Researcher: The target is a large polyvalent protein associated domain-containing protein from Pseudomonadota, possibly a single domain of it, and the binder is a nanobody.

Target sequence: MATKHFTCAETAKLVRKALKESFPDIKFSVKSSNYSGEASIRLKWIDGPNFKQIKPISKCFKSSYFDGSIDYKGSIYHIMQGQIVRFGADFVLHHRDYSYAAIQKAIDAVYRRFESSFKSIGADKPTLSDYNSGSLWGIRLDGMHDPVHLQVDVFLMKHNDRLNFNKSITAASVIVTHDDGYSRTNGSGISAVPNDL

Starting nanobody: ELQLVESGGGLVQAGGSLTVSCAASGFPLRSYATGWSRQAPGKERELVAAIEHDGYISYADTVKGRFTISRDNAKNTLYLQMNSLKPEDTAMYYCAKLDMWGPAEGDYWGQGTQVTVSG

Folding the sequences together gives this model.
Amino acid sequence: MATKHFTCAETAKLVRKALKESFPDIKFSVKSSNYSGEASIRLKWIDGPNFKQIKPISKCFKSSYFDGSIDYKGSIYHIMQGQIVRFGADFVLHHRDYSYAAIQKAIDAVYRRFESSFKSIGADKPTLSDYNSGSLWGIRLDGMHDPVHLQVDVFLMKHNDRLNFNKSITAASVIVTHDDGYSRTNGSGISAVPNDL
Amino acid sequence: ELQLVESGGGLVQAGGSLTVSCAASGFPLRSYATGWSRQAPGKERELVAAIEHDGYISYADTVKGRFTISRDNAKNTLYLQMNSLKPEDTAMYYCAKLDMWGPAEGDYWGQGTQVTVSG
């Protein structure tokens, strides 16, 4: 049996291509990095799509390897165009930065949602400076478990400017035949194994 | 000010277990990818476990099934539970804030905590 091997750099090119196909107007930085015995792909962007939109595409290329002695220990096997493939990355890591405009929008939304609660404790509307300094970690609204800073972060993580995405032909060409439970996809729809196994 | 402080390292017998901790300050763990790297004497640093802001977890193949990463967002603390330890797991273990824009040496990490596994 001949398995096609991709280097970490070749795998990163596939990730970049898949992301460009899905979000042609978004600038992604996709960098491959090798450690002794480890290989990672680091993906960075500003604002744009949220993690729920990105991860089903990028995680298609997370590595698997064939180990004939442990076939049932949850290795991931990939098939592309009828050929068993091994991608060159153990990690596909995601980092989303936020512009000041995005942070301000999140602050505005949190304030609007909880305005009466802010007024009840005599707190002013948070500022960007308050967020950046970390002072919002010290503010809890009445009846709220989470600090205001976390409320802003939750809004930021979910926000995607109502972006829609295209189906990536490159990502769709990858079939995952096994899932070891550590790399179970978050509903990408490309796994050959049911999500509930 | 950004700070990562590892603790919980020590000497352990092969087959044993150990949990290391990382107290983070100056940034919320939930907003960044964070993880654990290790460096054995004479070897390059390697990432062994990572947890992303949304809770997605990845492991290096060499530790999969033996190590468990977790975090407590309220305490802003990252953990690595290491089971079935082997002598080759002997290394300095670093908590890392994974800077997606820089190389691995550009990531921010703490001083490390030594884990020594005797056979």
């Amino acid at each position: 049996m001949a398995t096609k091997h991709f280097t970490c750099a070749e795998t990163a090119k596939l990730v970049r291509k898949a992301l460009k196909e899905s979000f042609p107007d978004i600038k992604f930085s996709v960098k491959s990095s090798n450690y002794s015995g480890e290989a990672s792909i680091r993906l960075k962007w500003i604002d744009g799509p949220n993690f729920k939109q990105i991860k089903p595409i990028s995680k298609c290329f997370k590595s698997s390897y064939f180990d004939g002695s442990i076939d049932y220990k949850g290795s991931i096997y990939h098939i592309m165009q009828g050929q068993i493939v091994r991608f060159g990355a153990d990690f596909v890591l995601h980092h989303r930065d936020y512009s000041y405009a995005a942070i301000q929008k999140a602050i505005d939304a949190v304030y609007r949602r909880f305005e009466s609660s802010f007024k009840s404790i005599g707190a002013d509307k948070p500022t960007l400076s308050d967020y950046n300094s970390g002072s919002l970690w010290g503010i809890r609204l009445d009846g709220m478990h989470d600090p205001v800073h976390l409320q802003v972060d939750v809004f930021l993580m979910k926000h995607n400017d109502r972006l829609n995405f295209n189906k990536s032909i490159t990502a769709a060409s990858v079939i995952v035949t096994h899932d070891d439970g550590y790399s179970r996809t978050n509903g990408s729809g490309i796994s050959a194994v049911p999500n509930d196994l | 000010e950004l700070q990562l402080v590892e603790s919980g390292g020590g000497l352990v017998q092969a087959g044993g277990s150990l949990t290391v901790s990382c107290a983070a300050s100056g940034f919320p763990l939930r907003s960044y990818a964070t993880g654990w790297s290790r460096q054995a004497p004479g070897k390059e640093r390697e990432l062994v476990a990572a947890i992303e802001h949304d809770g997605y977890i990845s492991y290096a193949d060499t530790v999969k099934g033996r190590f468990t990463i977790s975090r407590d967002n309220a305490k802003n603390t990252l953990y690595l539970q290491m089971n079935s330890l082997k002598p080759e797991d002997t290394a300095m273990y670093y908590c890392a804030k994974l800077d997606m824009w820089g190389p691995a040496e550009g990531d921010y990490w703490g001083q490390g905590t030594q884990v020594t596994v005797s056979g």

Where is the site?

Modeller: It spans target strands carrying Arg42, Lys44 and Phe91 through Arg96, helices carrying Phe51, Lys55 and Lys59, and nearby loops. All structures and outcomes here are computed, not measured. Numbering is sequential along each chain, with no antibody scheme.

Researcher: The binder's CDR2 Tyr56 rests against target Lys59. Does the p.Tyr56Arg mutant retain less predicted affinity than the start?

Modeller: Yes, far less, and no reliable pose emerges. Target Lys55 and Lys59 probably repel the added positive charge.

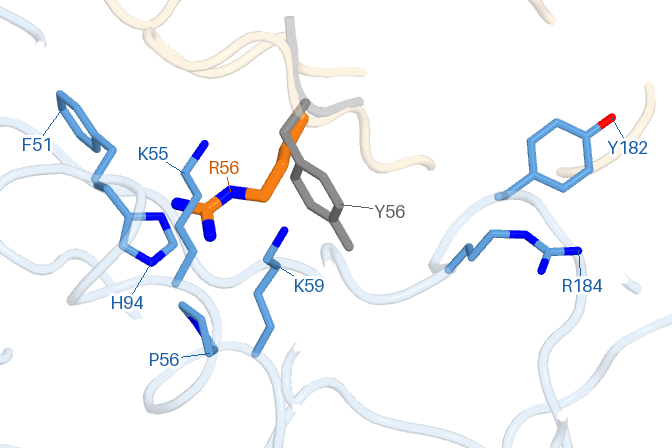
p.Tyr56Arg overlaid on the earlier pose, old side chain gray and new orange, with target residues including Lys55 and Lys59 in blue. Throughout, dashed lines are the polar contacts of just the one model drawn; some don't hold up in repeat predictions, and the text doesn't count them.

Researcher: CDR2 Glu52 forms a salt bridge with target Lys55, touches Leu93 and hydrogen-bonds to His94. Tighter or looser binding after p.Glu52Ser?

Modeller: Far looser, as predicted, with no dependable placement. Serine is likely too short to replace those contacts, and it lacks the charge.

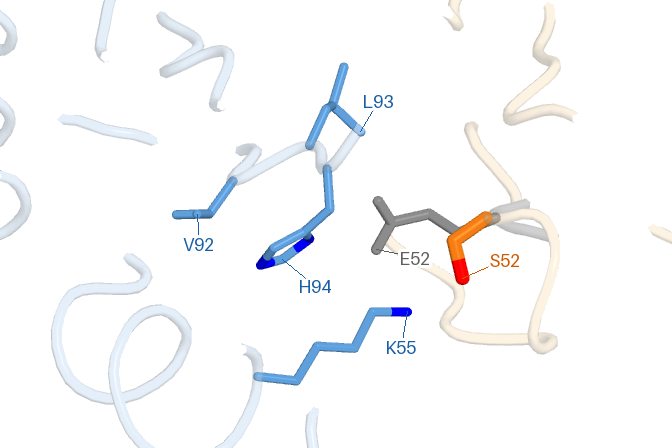
p.Glu52Ser on the earlier pose, with target Lys55, Leu93 and His94.

Researcher: CDR1 Ala33 makes no consistent contact. Is p.Ala33Val tolerated without loss of affinity?

Modeller: Yes, and predicted affinity even improves, making this the running best. Valine reaches target Leu93, plausibly filling a hydrophobic gap. The pose shifts, with binder Asp54 meeting target Phe51 and binder Ala50 leaving target Phe91.

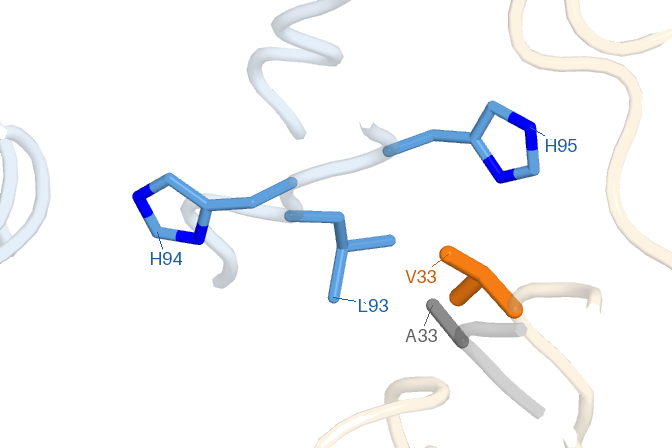
p.Ala33Val with target Leu93, His94 and His95.

Researcher: With binder Val33 against target Leu93, is there any binding benefit from p.Val33Glu?

Modeller: None. It's a large predicted liability, and the pose becomes uncertain. Burying a charge against leucine is probably costly.

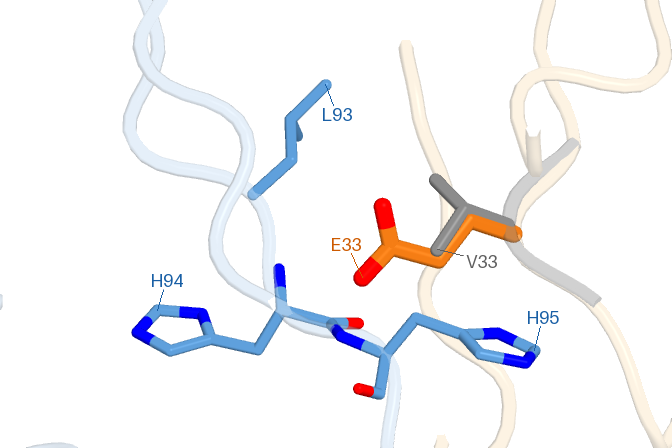
p.Val33Glu on the earlier pose, with target Leu93, His94 and His95.

Researcher: CDR1 Pro28 lies against target Trp137. Gain, loss or no change from p.Pro28Lys?

Modeller: Essentially no predicted change, so proline stays. Lysine also touches Trp137, perhaps because its hydrocarbon stem substitutes for the ring, and binder Ala50 regains target Phe91.

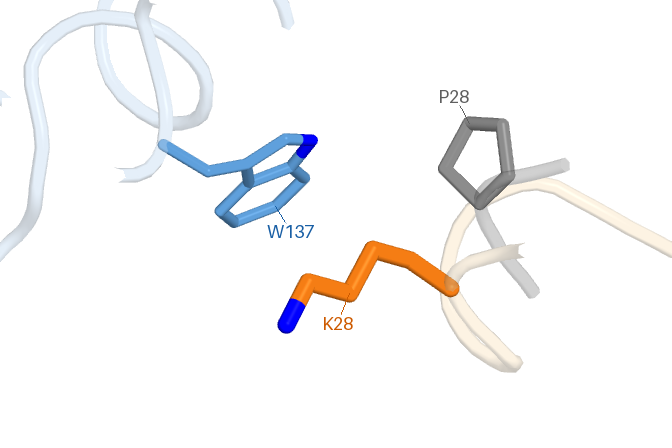
p.Pro28Lys with target Trp137.

Researcher: Binder Glu52 still contacts target Lys55 and Leu93, and now hydrogen-bonds to both the side chain and backbone of target His94. Does the p.Glu52His mutant retain less affinity than the running best?

Modeller: Yes, far less in the prediction, with no trustworthy pose. Histidine, like serine, lacks a negative charge, which suggests the carboxylate matters.

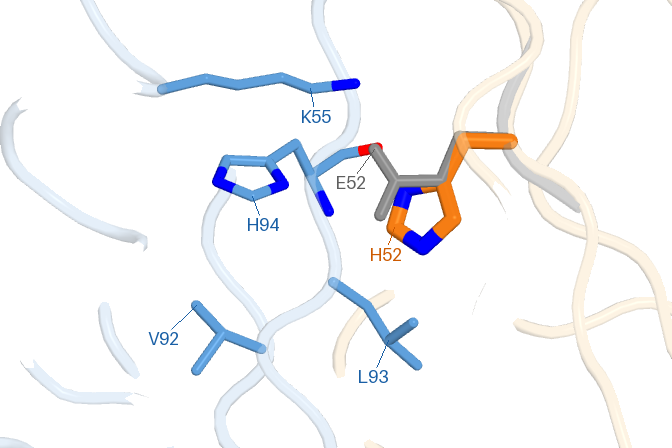
p.Glu52His on the earlier pose, with target Lys55, Leu93 and His94.

Researcher: CDR2 Ser58 sits against target Phe91. Tighter or looser after p.Ser58Pro?

Modeller: Far looser in the model. Proline keeps that contact, but the binder shifts. Its Asp61 gains a salt bridge to target Lys62, among other new contacts, while its Arg30, Val33 and His53 lose target Leu150, Leu93 and Phe51, respectively. Proline may distort the CDR2 backbone.

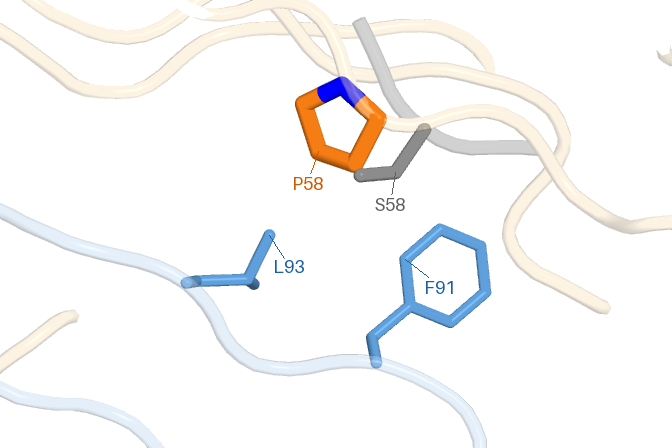
p.Ser58Pro with target Phe91 and Leu93.

Researcher: CDR1 Tyr32 only grazes target His95. Is p.Tyr32Arg tolerated without loss of affinity?

Modeller: Yes, with predicted affinity about unchanged, so tyrosine stays. Arginine finds no steady partner. The pose shifts and trades contacts elsewhere, but the ring apparently contributes little.

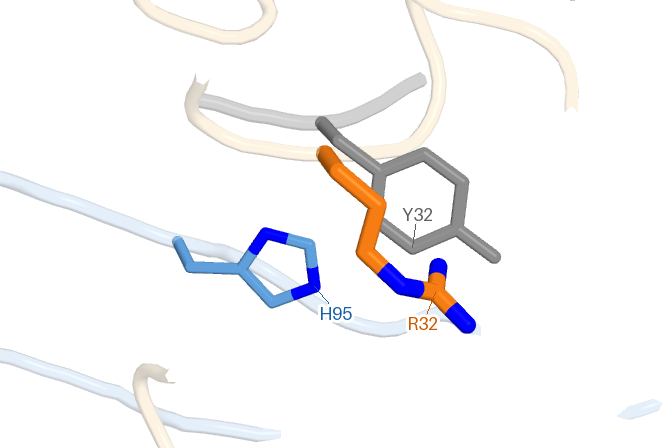
p.Tyr32Arg with target His95.

Researcher: Returning to binder Ser58 beside target Phe91, any binding benefit from p.Ser58Ile?

Modeller: None. It's a large predicted liability, leaving no credible pose. Although a hydrophobic residue might seem to suit phenylalanine, branching so near the backbone may crowd this spot.

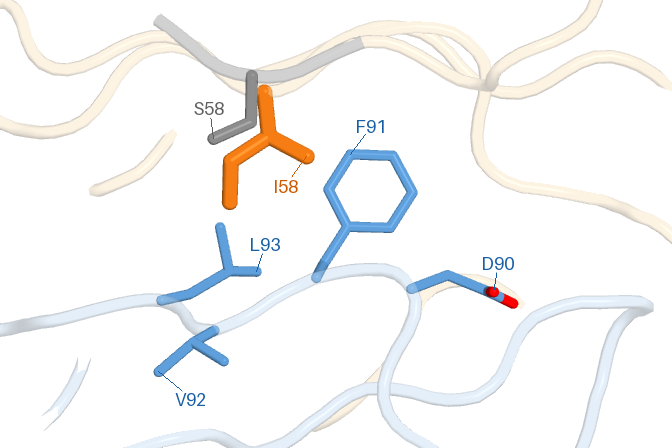
p.Ser58Ile on the earlier pose, with target Asp90 through Leu93.

Researcher: CDR3 Trp101 leans on target Lys44, hydrogen-bonds to Asp97 and, through its own backbone, to Lys31. Gain, loss or no change from p.Trp101Glu?

Modeller: A large predicted loss, with the binder's placement unresolved. Despite the nearby lysines, glutamate probably cannot replace the broad ring, and target Asp97 may repel it.

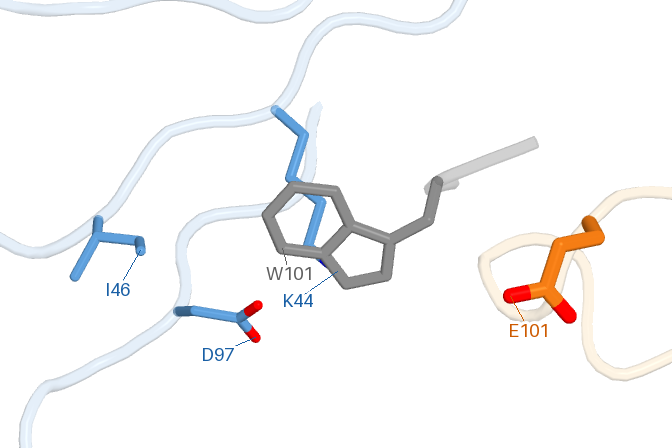
p.Trp101Glu on the earlier pose, with target Lys44, Ile46 and Asp97.

Researcher: CDR3 Leu98 just brushes target Arg42 and Leu93. Does the p.Leu98Glu mutant retain less affinity than the running best?

Modeller: Yes, far less is predicted, and no convincing pose appears. Such faint contacts don't explain that. Leucine may support the loop's shape, or the spot may be too enclosed for a charge.

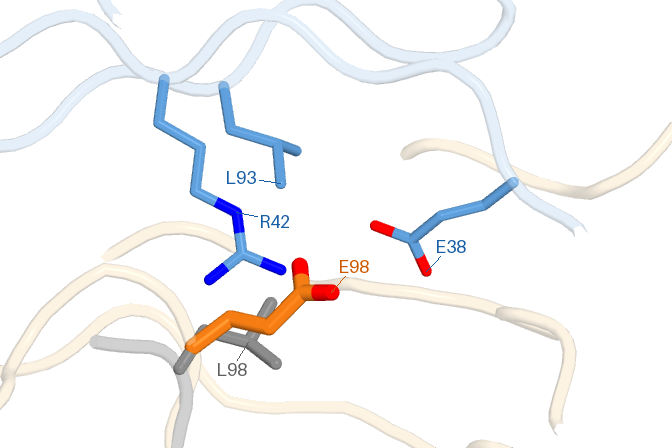
p.Leu98Glu on the earlier pose, with target Glu38, Arg42 and Leu93.

Researcher: Binder Tyr56 now lies against both target Lys55 and Lys59. Tighter or looser after p.Tyr56Asp?

Modeller: Tighter, the model predicts, so Asp56 joins Val33 in the running best. It forms salt bridges with both lysines, and binder Ala50 regains target Phe91. Charge complementarity would explain both this result and arginine's.

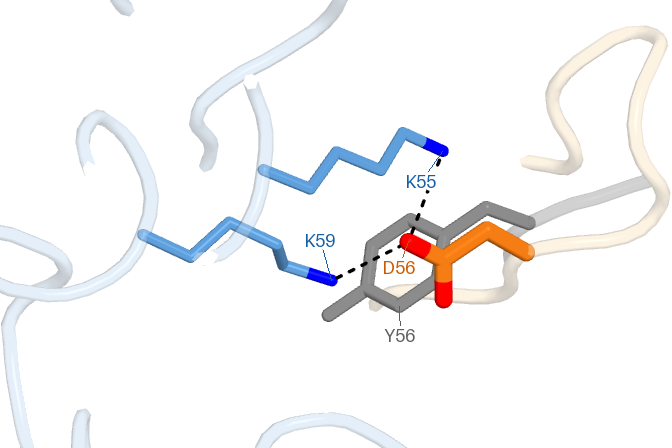
p.Tyr56Asp with target Lys55 and Lys59.

Researcher: CDR2 Asp54 touches target Phe51 and pairs with Lys55. Is p.Asp54Ile tolerated without loss of affinity?

Modeller: No, predicted affinity drops. In a shifted pose, isoleucine contacts target Phe51, Lys55 and Met157, but that packing apparently cannot repay the lost salt bridge.

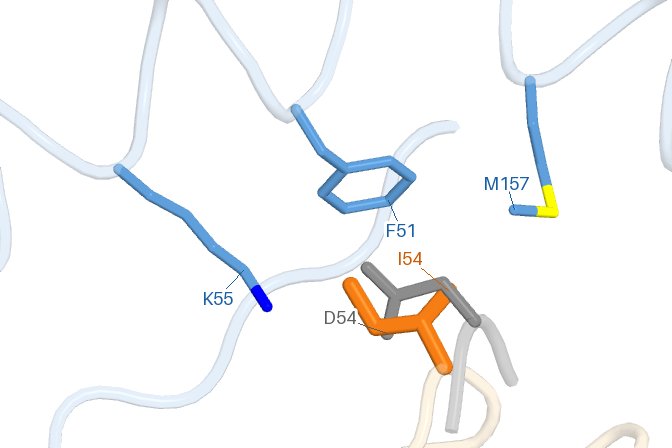
p.Asp54Ile with target Phe51, Lys55 and Met157.

Researcher: CDR2 His53 rests on target Phe51. Any binding benefit from p.His53Gln?

Modeller: Yes, a predicted benefit, and Gln53 enters the running best. It keeps Phe51 and adds hydrogen bonds to target His95 and the Arg96 backbone, though binder Ala50 loses target Phe91. The flexible amide probably reaches partners the ring cannot.

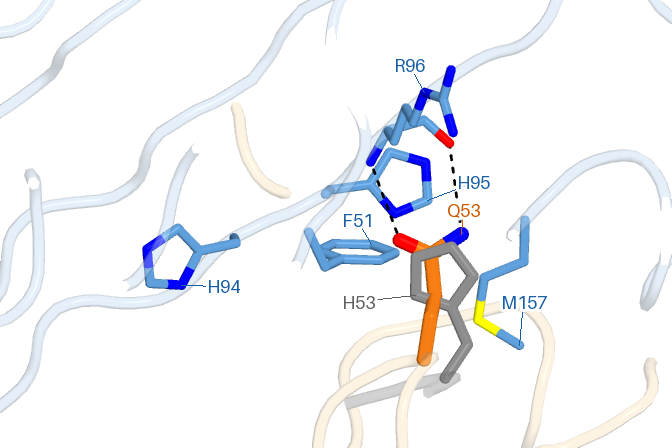
p.His53Gln with target Phe51, His95 and Arg96.

Researcher: Binder Ser58 still touches target Phe91. Gain, loss or no change from p.Ser58Trp?

Modeller: A predicted loss. Tryptophan spreads over target Lys59, Lys62, Phe91, Val92 and Leu93, and binder Asp61 pairs with target Lys73, yet binder Ala60 loses target Phe91. The added contacts don't explain the result, though the bulk may disturb the neighbouring fit.

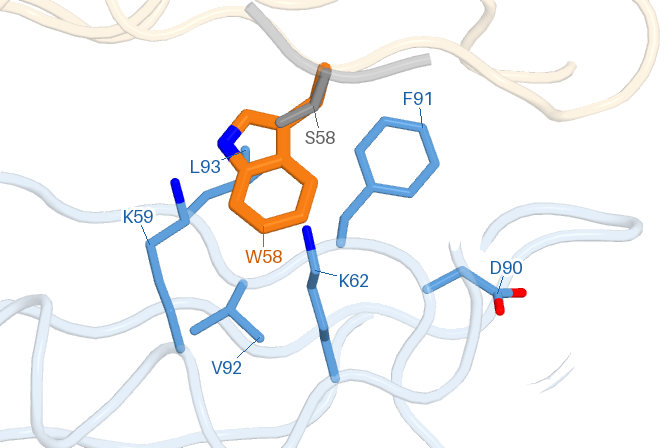
p.Ser58Trp with target Lys59, Lys62 and Phe91 through Leu93.

Researcher: Binder Tyr32 still skims target His95. Does the p.Tyr32Thr mutant retain less affinity than the running best?

Modeller: No, it's predicted to retain about the same, and the edit isn't kept. Threonine hydrogen-bonds to His95, and binder Leu47 meets target Glu38. The new bond may merely replace one to water.

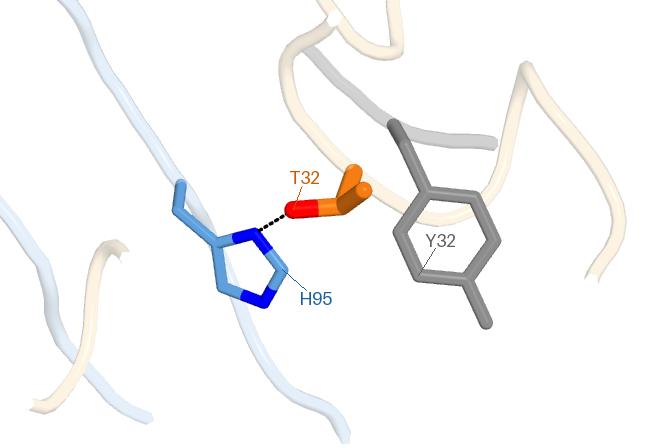
p.Tyr32Thr with target His95.

Researcher: Which design ranks best overall?

Modeller: The one combining p.Ala33Val, p.His53Gln and p.Tyr56Asp. Its predicted binding is far better than the start's, and its interface is confidently modelled.

Its sequence: ELQLVESGGGLVQAGGSLTVSCAASGFPLRSYVTGWSRQAPGKERELVAAIEQDGDISYADTVKGRFTISRDNAKNTLYLQMNSLKPEDTAMYYCAKLDMWGPAEGDYWGQGTQVTVSG

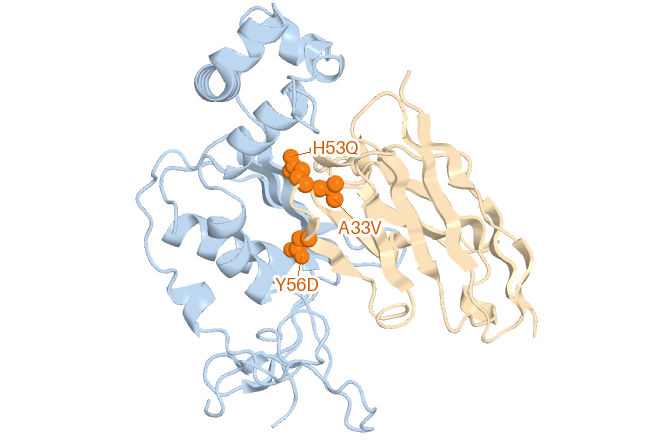
The whole final complex, target pale blue and binder pale orange, with side chains that differ from the start as orange spheres.

Researcher: What does this target want from a binder?

Modeller: The predictions favor an acidic CDR2, with binder Glu52, Asp54 and Asp56 around target Lys55, and Asp56 also reaching target Lys59. They favor hydrogen bonds from binder Glu52 and Gln53 to the target's His94 to Arg96 stretch, a compact hydrophobic Val33 against target Leu93, and a small Ser58 beside target Phe91.

In CDR3, they favor Leu98 and Trp101 over glutamate. Binder Met100 and Asp107 also contact target Arg42, though no mutant tests them. Binder positions 28 and 32 tolerate the replacements tried, without gain.

They argue against removing the binder's acids at 52 or 54, placing a positive charge at 56, putting glutamate at 33, or using proline, isoleucine or tryptophan at 58. Added negative charge appears to help where it meets the helical lysines, but not where it displaces hydrophobic side chains facing the target's strands.